User: The target is nucleoside 2-deoxyribosyltransferase from Actinomycetota.

Target sequence: MSNLPKPYVYVAGPLFDEGERWFIEKIDQLIQDAGFDTFLPHRDNPPKTAENVGEIFLNDKGGIDRCQVVVANLNGIMTDDGTAWEMGYAYAHDKYIIGLFTDWRARFPNGNEVVNLMMQCSINKLVRSLDELDQSLRDWLATQQK

Starting minibinder sequence: SEEWDARVDEILALVKKNDPGFYYPVERFLREAGESGDPDEMEDAVAFVIRNSVPEFPPEGEADRARLVELLAELLELVRQ

Predicted starting complex, target first:
Amino acid sequence: MSNLPKPYVYVAGPLFDEGERWFIEKIDQLIQDAGFDTFLPHRDNPPKTAENVGEIFLNDKGGIDRCQVVVANLNGIMTDDGTAWEMGYAYAHDKYIIGLFTDWRARFPNGNEVVNLMMQCSINKLVRSLDELDQSLRDWLATQQK
Amino acid sequence: SEEWDARVDEILALVKKNDPGFYYPVERFLREAGESGDPDEMEDAVAFVIRNSVPEFPPEGEADRARLVELLAELLELVRQ
């Protein structure tokens, strides 16, 4: 480990209610426990004000620019629009994207997609549980340590 | 310590000028590590800045980047005490 850079993960997902913040913090801790640095937007930005929305945007974009991996919580009736934007940006910049979808509500009951096709087809790994997320992070790390 | 915190203040000024988007993560890691007093956490915090902020300084900020590297080396020397 001392000879390899510690990889950096951007943690994407909705932060609008207590449950979402609780869950994203659980995701963040799992990622750190797997051996990554993380950028967690509500932890790693100044408190939001009327004047600093542009600063927060640039901080988040910068976090994505620097990361090797994005982990995105895709849960909800629809994926959060900020998260979807961040995934599109990350895809354009060749980041490895792990999408987490643990929601039991089917979005596409008659199709093969789990989430909207733009996200489905841009994700490198789709995981359906926290155990699968942990395994995918450890698998990715193993590919980098050779 | 006062020596750690003085250097962190100067590091943060350089980061604010040259890599402002990473000011908050750099502040968090360096301040928390200094407060802990744990040599491993302090060394890890310095390594975090080397990995994630030093490369992001723009070409016009090369003198500032060089100063940042000096300050980070000084922090590592303090850890060895």

Expert: However plausible they seem, the structures and binding effects described here are all predictions, not measurements.

User: Does Asp19→Asn, in a binder loop, reduce how well the binder holds onto the target?

Expert: Yes, the predicted hold is greatly reduced. Asp19 forms a salt bridge with target Arg66, whereas the mutant cannot be placed on the target with any confidence. Asparagine is similar in size but neutral, which suggests that the negative charge matters here. The starting sequence remains the working design.

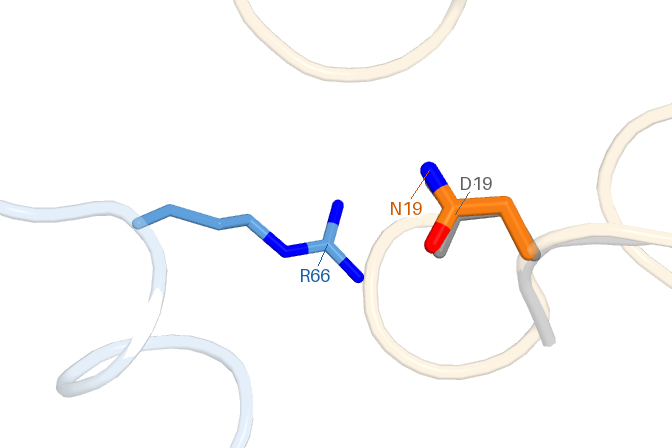
Asp19→Asn near target Arg66, with the mutant laid onto the earlier design's pose, the old side chain gray, the new one orange and the target residue blue. These views use one predicted model apiece and draw its polar contacts as dashes; the text counts only contacts that most of the models share.

User: Does Phe48→Tyr, in the binder's third helix, tend to improve or spoil binding?

Expert: It seems to do neither in the predictions. Both rings rest against target Asp37, and the added hydroxyl finds no new partner. Phe48 stays.

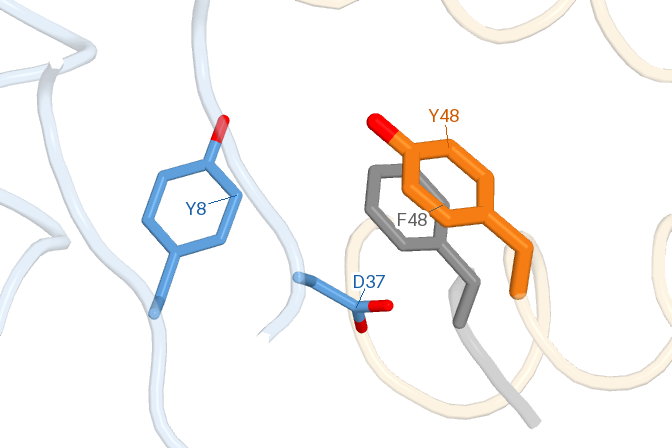
Phe48→Tyr, with target Tyr8 and Asp37.

User: Does Asn52→Gln, in the same helix, improve complementarity at the interface?

Expert: No, predicted binding is essentially unchanged. Either residue hydrogen-bonds through its backbone to target Arg66. The longer glutamine also reaches target Tyr8 and Asp37, hydrogen-bonding to the latter, but these additions bring no evident benefit. Asn52 stays.

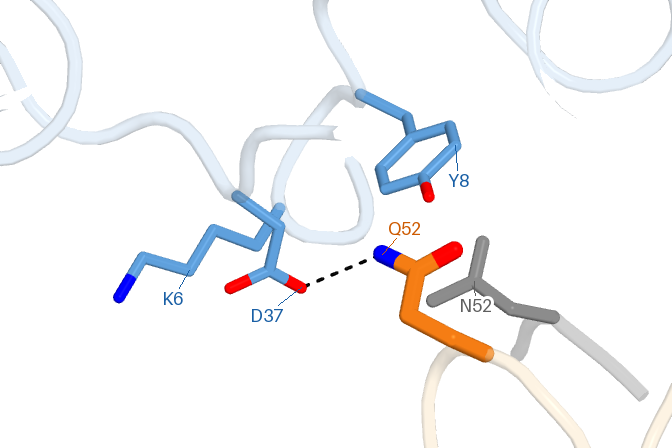
Asn52→Gln, with target Lys6, Tyr8 and Asp37.

User: Explain what Phe48→Arg does to binding.

Expert: It impairs predicted binding and is dropped. The ring that lay against target Asp37 is gone, and no reliable bound arrangement emerges, although arginine could in principle pair with that aspartate. Since tyrosine is tolerated, the position probably prefers an aromatic ring to a flexible, charged chain.

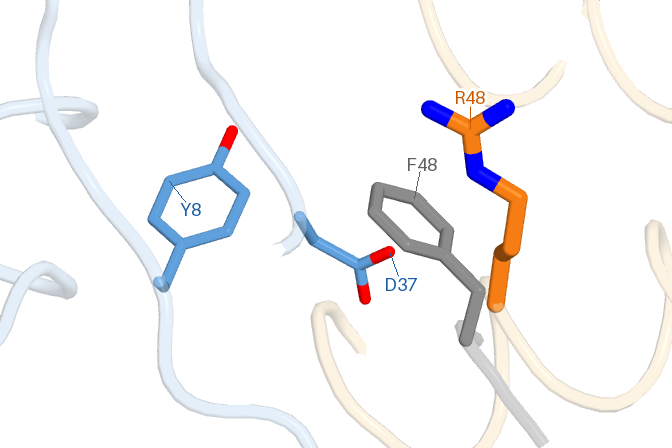
Phe48→Arg, with target Tyr8 and Asp37.

User: Does Tyr24→Ser, in the binder's second helix, loosen its hold?

Expert: Yes, the modelled hold is far weaker. Tyr24 leans on Asn45 and Pro46 of the target, while the serine mutant has no dependable placement. Serine is probably too small to cover that surface, so Tyr24 stays.

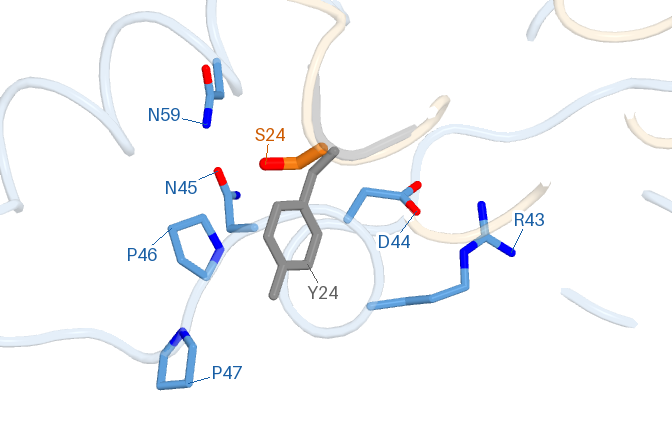
Tyr24→Ser, with target Arg43, Asp44, Asn45, Pro46, Pro47 and Asn59.

User: Is Phe29→Lys, also in the second helix, likely to improve or spoil binding?

Expert: It is predicted to improve it greatly. Phe29 has no lasting contact with the target, but lysine forms a salt bridge with Asp37 on a target strand. Binder Asp44 also pairs with target Lys6, though it comes near the like-charged target Asp37. Binder Phe22 loses touch with target Phe39, and binder Tyr24 with target Asn45. The new charge pairs plausibly outweigh those costs, and this mutant becomes the working design.

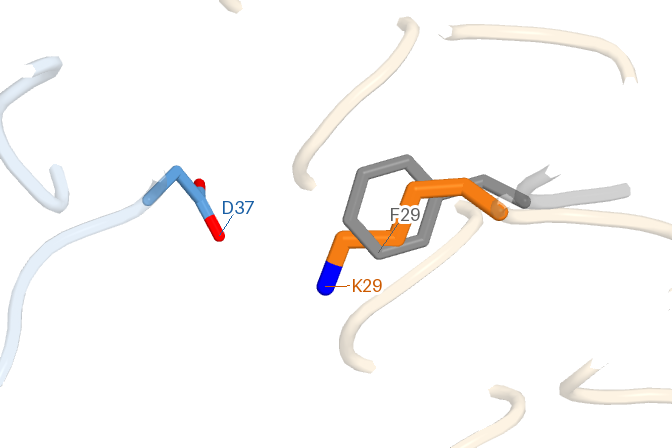
Phe29→Lys, with target Asp37.

User: Does Phe22→Gly, in the binder's loop, make for a better fit?

Expert: No, computed binding is about the same. The ring sits against target Tyr8 and Arg66, while glycine only grazes Arg66. Elsewhere, binder Lys16 gains a salt bridge to target Glu55, and binder Asp44 loses its bridge to target Lys6. The ring appears dispensable, but with nothing gained overall, Phe22 stays.

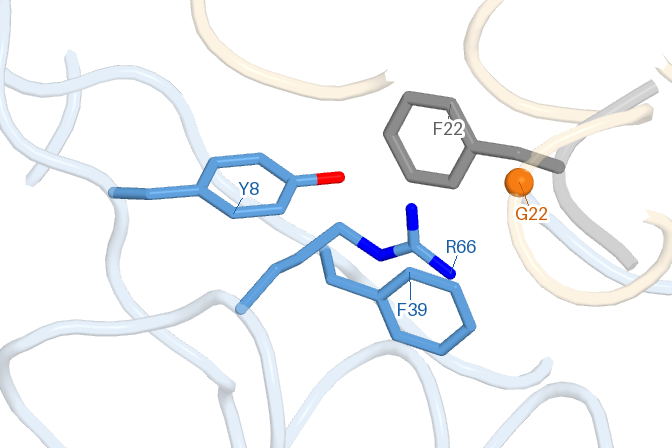
Phe22→Gly, with target Tyr8, Phe39 and Arg66.

User: What does Phe22→Asp do to binding?

Expert: It severely impairs predicted binding and is set aside. Aspartate gives up target Tyr8 and forms a salt bridge with target Arg66, while binder Asn52 gains a hydrogen bond to target Asp37. However, the bridges from binder Lys29 to target Asp37 and from binder Asp44 to target Lys6 both vanish. Glycine is tolerated, so losing the ring is unlikely to be the cause. The new charge may instead pull the binder away from more useful pairings.

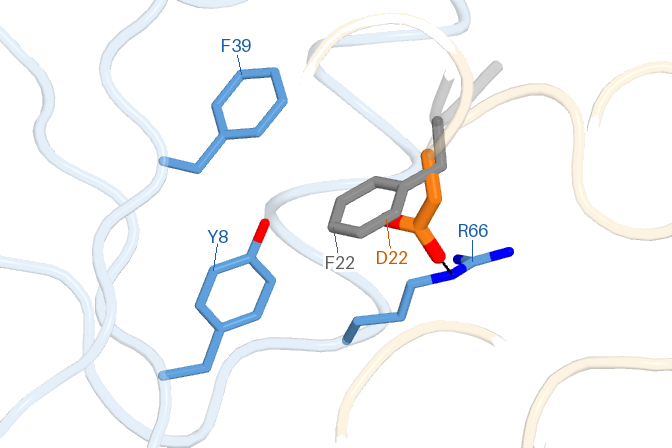
Phe22→Asp, with target Tyr8, Phe39 and Arg66.

User: Does Pro25→Lys, in the second helix, reduce the binder's grip?

Expert: Yes, the predicted grip falls sharply. Proline nestles against target Phe39 and Asp44. Lysine forms a salt bridge with that aspartate and a hydrogen bond to the backbone of target Thr38, but leaves Phe39 and puts positive charge beside target Arg43. Although other contacts appear, binder Lys29 loses its bridge to target Asp37. A compact, uncharged residue seems to suit this spot, and Pro25 stays.

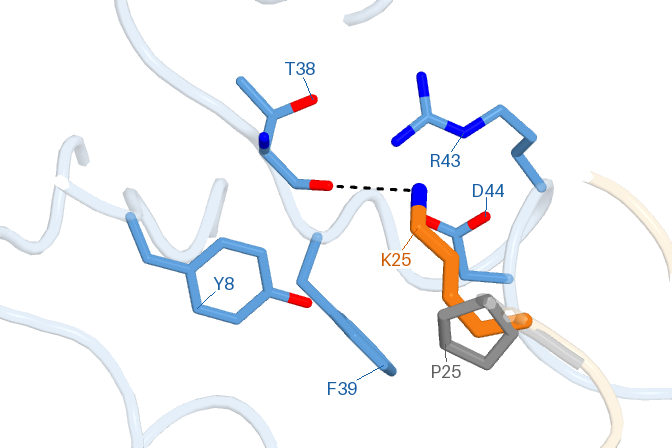
Pro25→Lys, with target Tyr8, Thr38, Phe39, Arg43 and Asp44.

User: Does Asn52→Asp tend to help or harm binding?

Expert: It tends to harm it in the predictions. The backbone hydrogen bond to target Arg66 survives, and binder Arg28 gains a bond to the backbone of target Thr38, but binder Asp44 no longer pairs with target Lys6. With neutral glutamine tolerated, a reasonable inference is that negative charge is unwelcome so near target Asp37. Asn52 is retained.

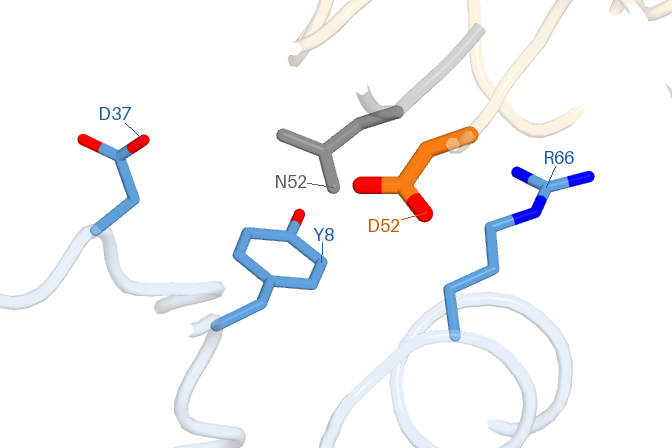
Asn52→Asp, with target Tyr8, Asp37 and Arg66.

User: Does Ala47→Leu, in the third helix, improve complementarity with the target?

Expert: Yes, predicted binding improves. Alanine makes no consistent contact, whereas leucine reaches Asn3, Leu4 and Pro5 in the target's N-terminal loop. Binder Asp44 also gains a hydrogen bond to target Asn3 and no longer sits close to target Asp37. The larger nonpolar side chain probably gives the loop a surface to settle on. Leu47 joins Lys29 in the working design.

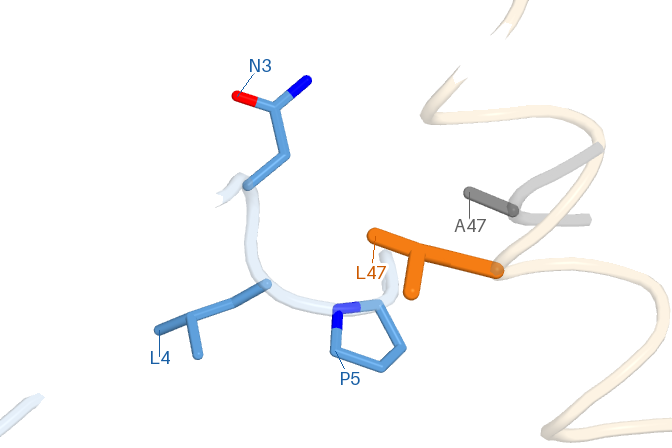
Ala47→Leu, with target Asn3, Leu4 and Pro5.

User: Explain how Leu47→Asn affects binding.

Expert: It impairs modelled binding. Asparagine keeps none of leucine's steady contacts with target Asn3, Leu4 and Pro5. Binder Glu43 and Asp44 also let go of target Asn3, and binder Lys29 of target Asp37. Together with the alanine result, this suggests a need for both reach and nonpolar character. Leu47 stays.

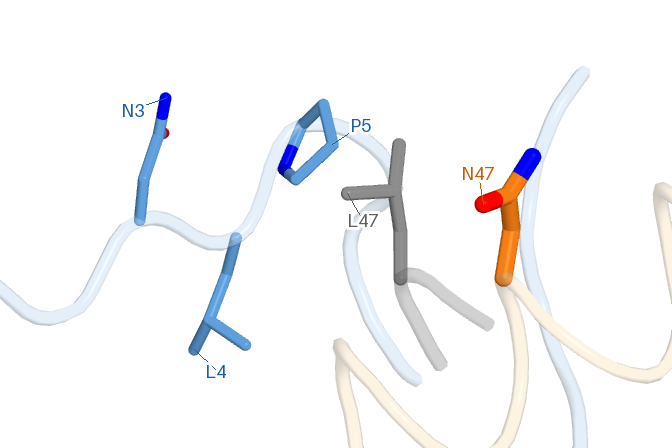
Leu47→Asn, with target Asn3, Leu4 and Pro5.

User: Does Arg51→Ser, a turn further along that helix, weaken the hold on the target?

Expert: No, the predicted hold becomes firmer. Arginine lies against target Pro5 and hydrogen-bonds to the backbone of target Pro5 and Lys6, while serine merely brushes Pro5. The contacts do not explain the gain, though a long positive side chain may be costly to hold in place near Lys6. Ser51 enters the working design.

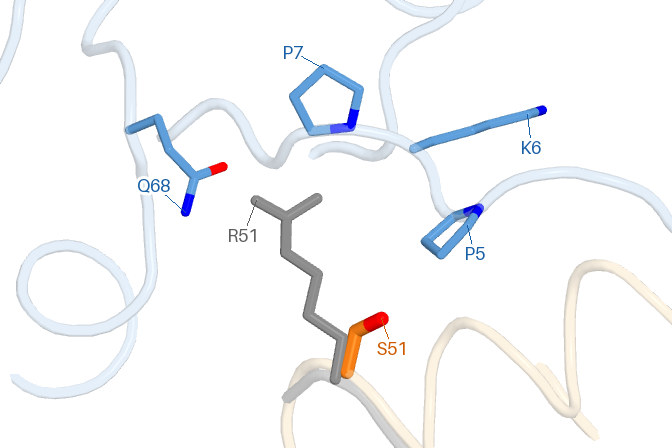
Arg51→Ser, with target Pro5, Lys6, Pro7 and Gln68.

User: Would Ser53→Ala, also in the third helix, improve or spoil binding?

Expert: It is expected to do neither. Neither residue keeps contact with the target. Binder Tyr24 picks up contacts with target Asp44 and Asn45, to no apparent advantage, so Ser53 stays.

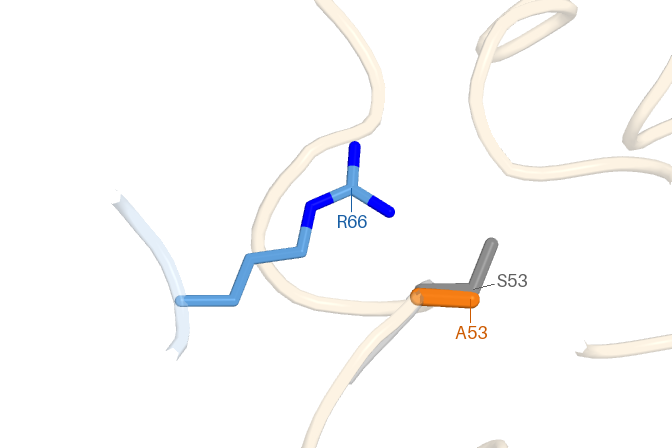
Ser53→Ala, with target Arg66.

User: Does Arg28→Glu, in the second helix, make the two surfaces more complementary?

Expert: No, predicted binding worsens. Arg28 lies against target Arg43 despite their like charges and forms a salt bridge with target Asp44. Glutamate reverses this, pairing with Arg43 while bringing negative charge near target Asp44. Each option mixes attraction with repulsion, and the pairing with the aspartate appears to be the better trade. Arg28 stays.

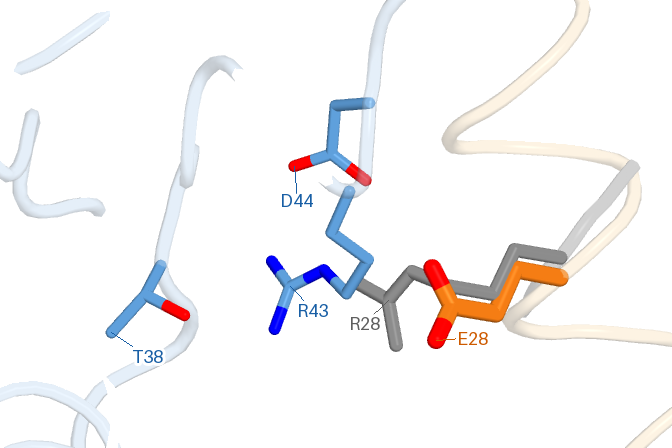
Arg28→Glu, with target Thr38, Arg43 and Asp44.

User: What effect does Tyr24→Phe have on binding?

Expert: It leaves computed binding about the same. In the working design, tyrosine rests on target Pro46, and phenylalanine touches target Asp44 and Asn45 as well. Given how poorly serine fares, the ring seems to matter much more than the hydroxyl. Tyr24 is kept.

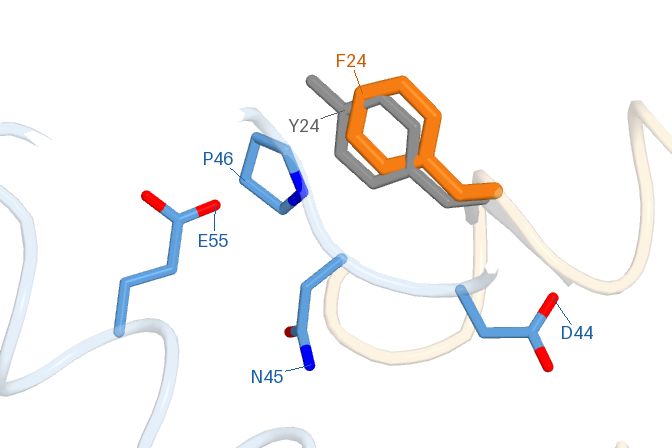
Tyr24→Phe, with target Asp44, Asn45, Pro46 and Glu55.

User: Does Gly21→His, in the binder's loop, reduce how well it holds on?

Expert: No, the hold is predicted to become firmer. Glycine scarcely reaches target Asn59, whereas histidine settles against Leu58 and Asn59 on a target helix and hydrogen-bonds to Asn59. Its polar ring probably fills unused space while giving that amide a partner. His21 is carried into the working design.

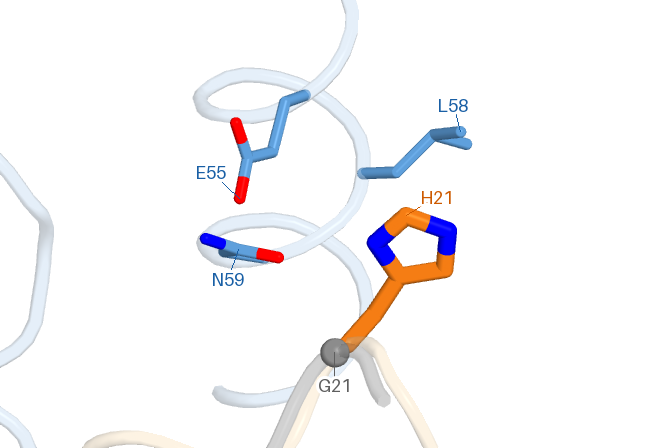
Gly21→His, with target Glu55, Leu58 and Asn59.

User: Which design comes out best overall?

Expert: The one carrying Gly21→His/Phe29→Lys/Ala47→Leu/Arg51→Ser. Its predicted binding is far better than that of the starting design, and its interface is modelled with confidence.

Its sequence is: SEEWDARVDEILALVKKNDPHFYYPVERKLREAGESGDPDEMEDAVLFVISNSVPEFPPEGEADRARLVELLAELLELVRQ

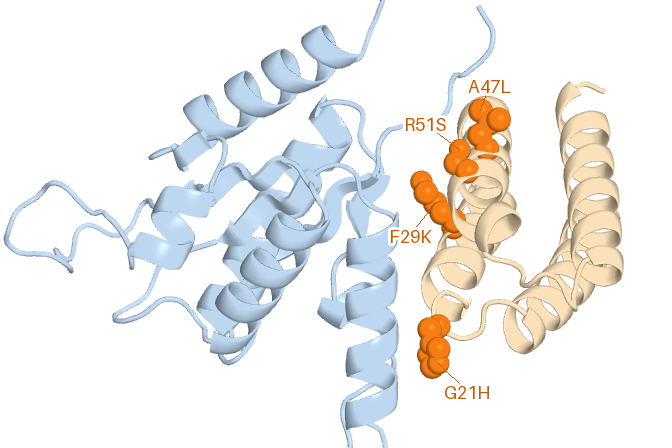
The whole final complex, with the target pale blue, the binder pale orange and the side chains that differ from the start as orange spheres.

User: What does this target want from a binder?

Expert: The predictions favor well-placed charges on the binder: Asp19 facing target Arg66, Lys29 facing target Asp37, and Arg28 facing target Asp44. Around these, they favor an aromatic ring at binder position 24 over target Pro46, compact Pro25 against target Phe39 and Asp44, and an aromatic ring at 48 beside target Tyr8 and Asp37. Nonpolar Leu47 extends the interface to the target's N-terminal loop, and His21 extends it to target Leu58 and Asn59. Small serine is preferred to arginine at binder position 51, while 22 tolerates glycine, 52 glutamine and 53 alanine.

They disfavor neutralizing binder position 19, shrinking 24 to serine, putting asparagine at 47, placing acids at 22, 28 or 52, and placing long positive side chains at 25 or 48. A new salt bridge is not enough by itself: those at 22, 25 and 28 each come with the loss of an existing one, and with weaker predicted binding.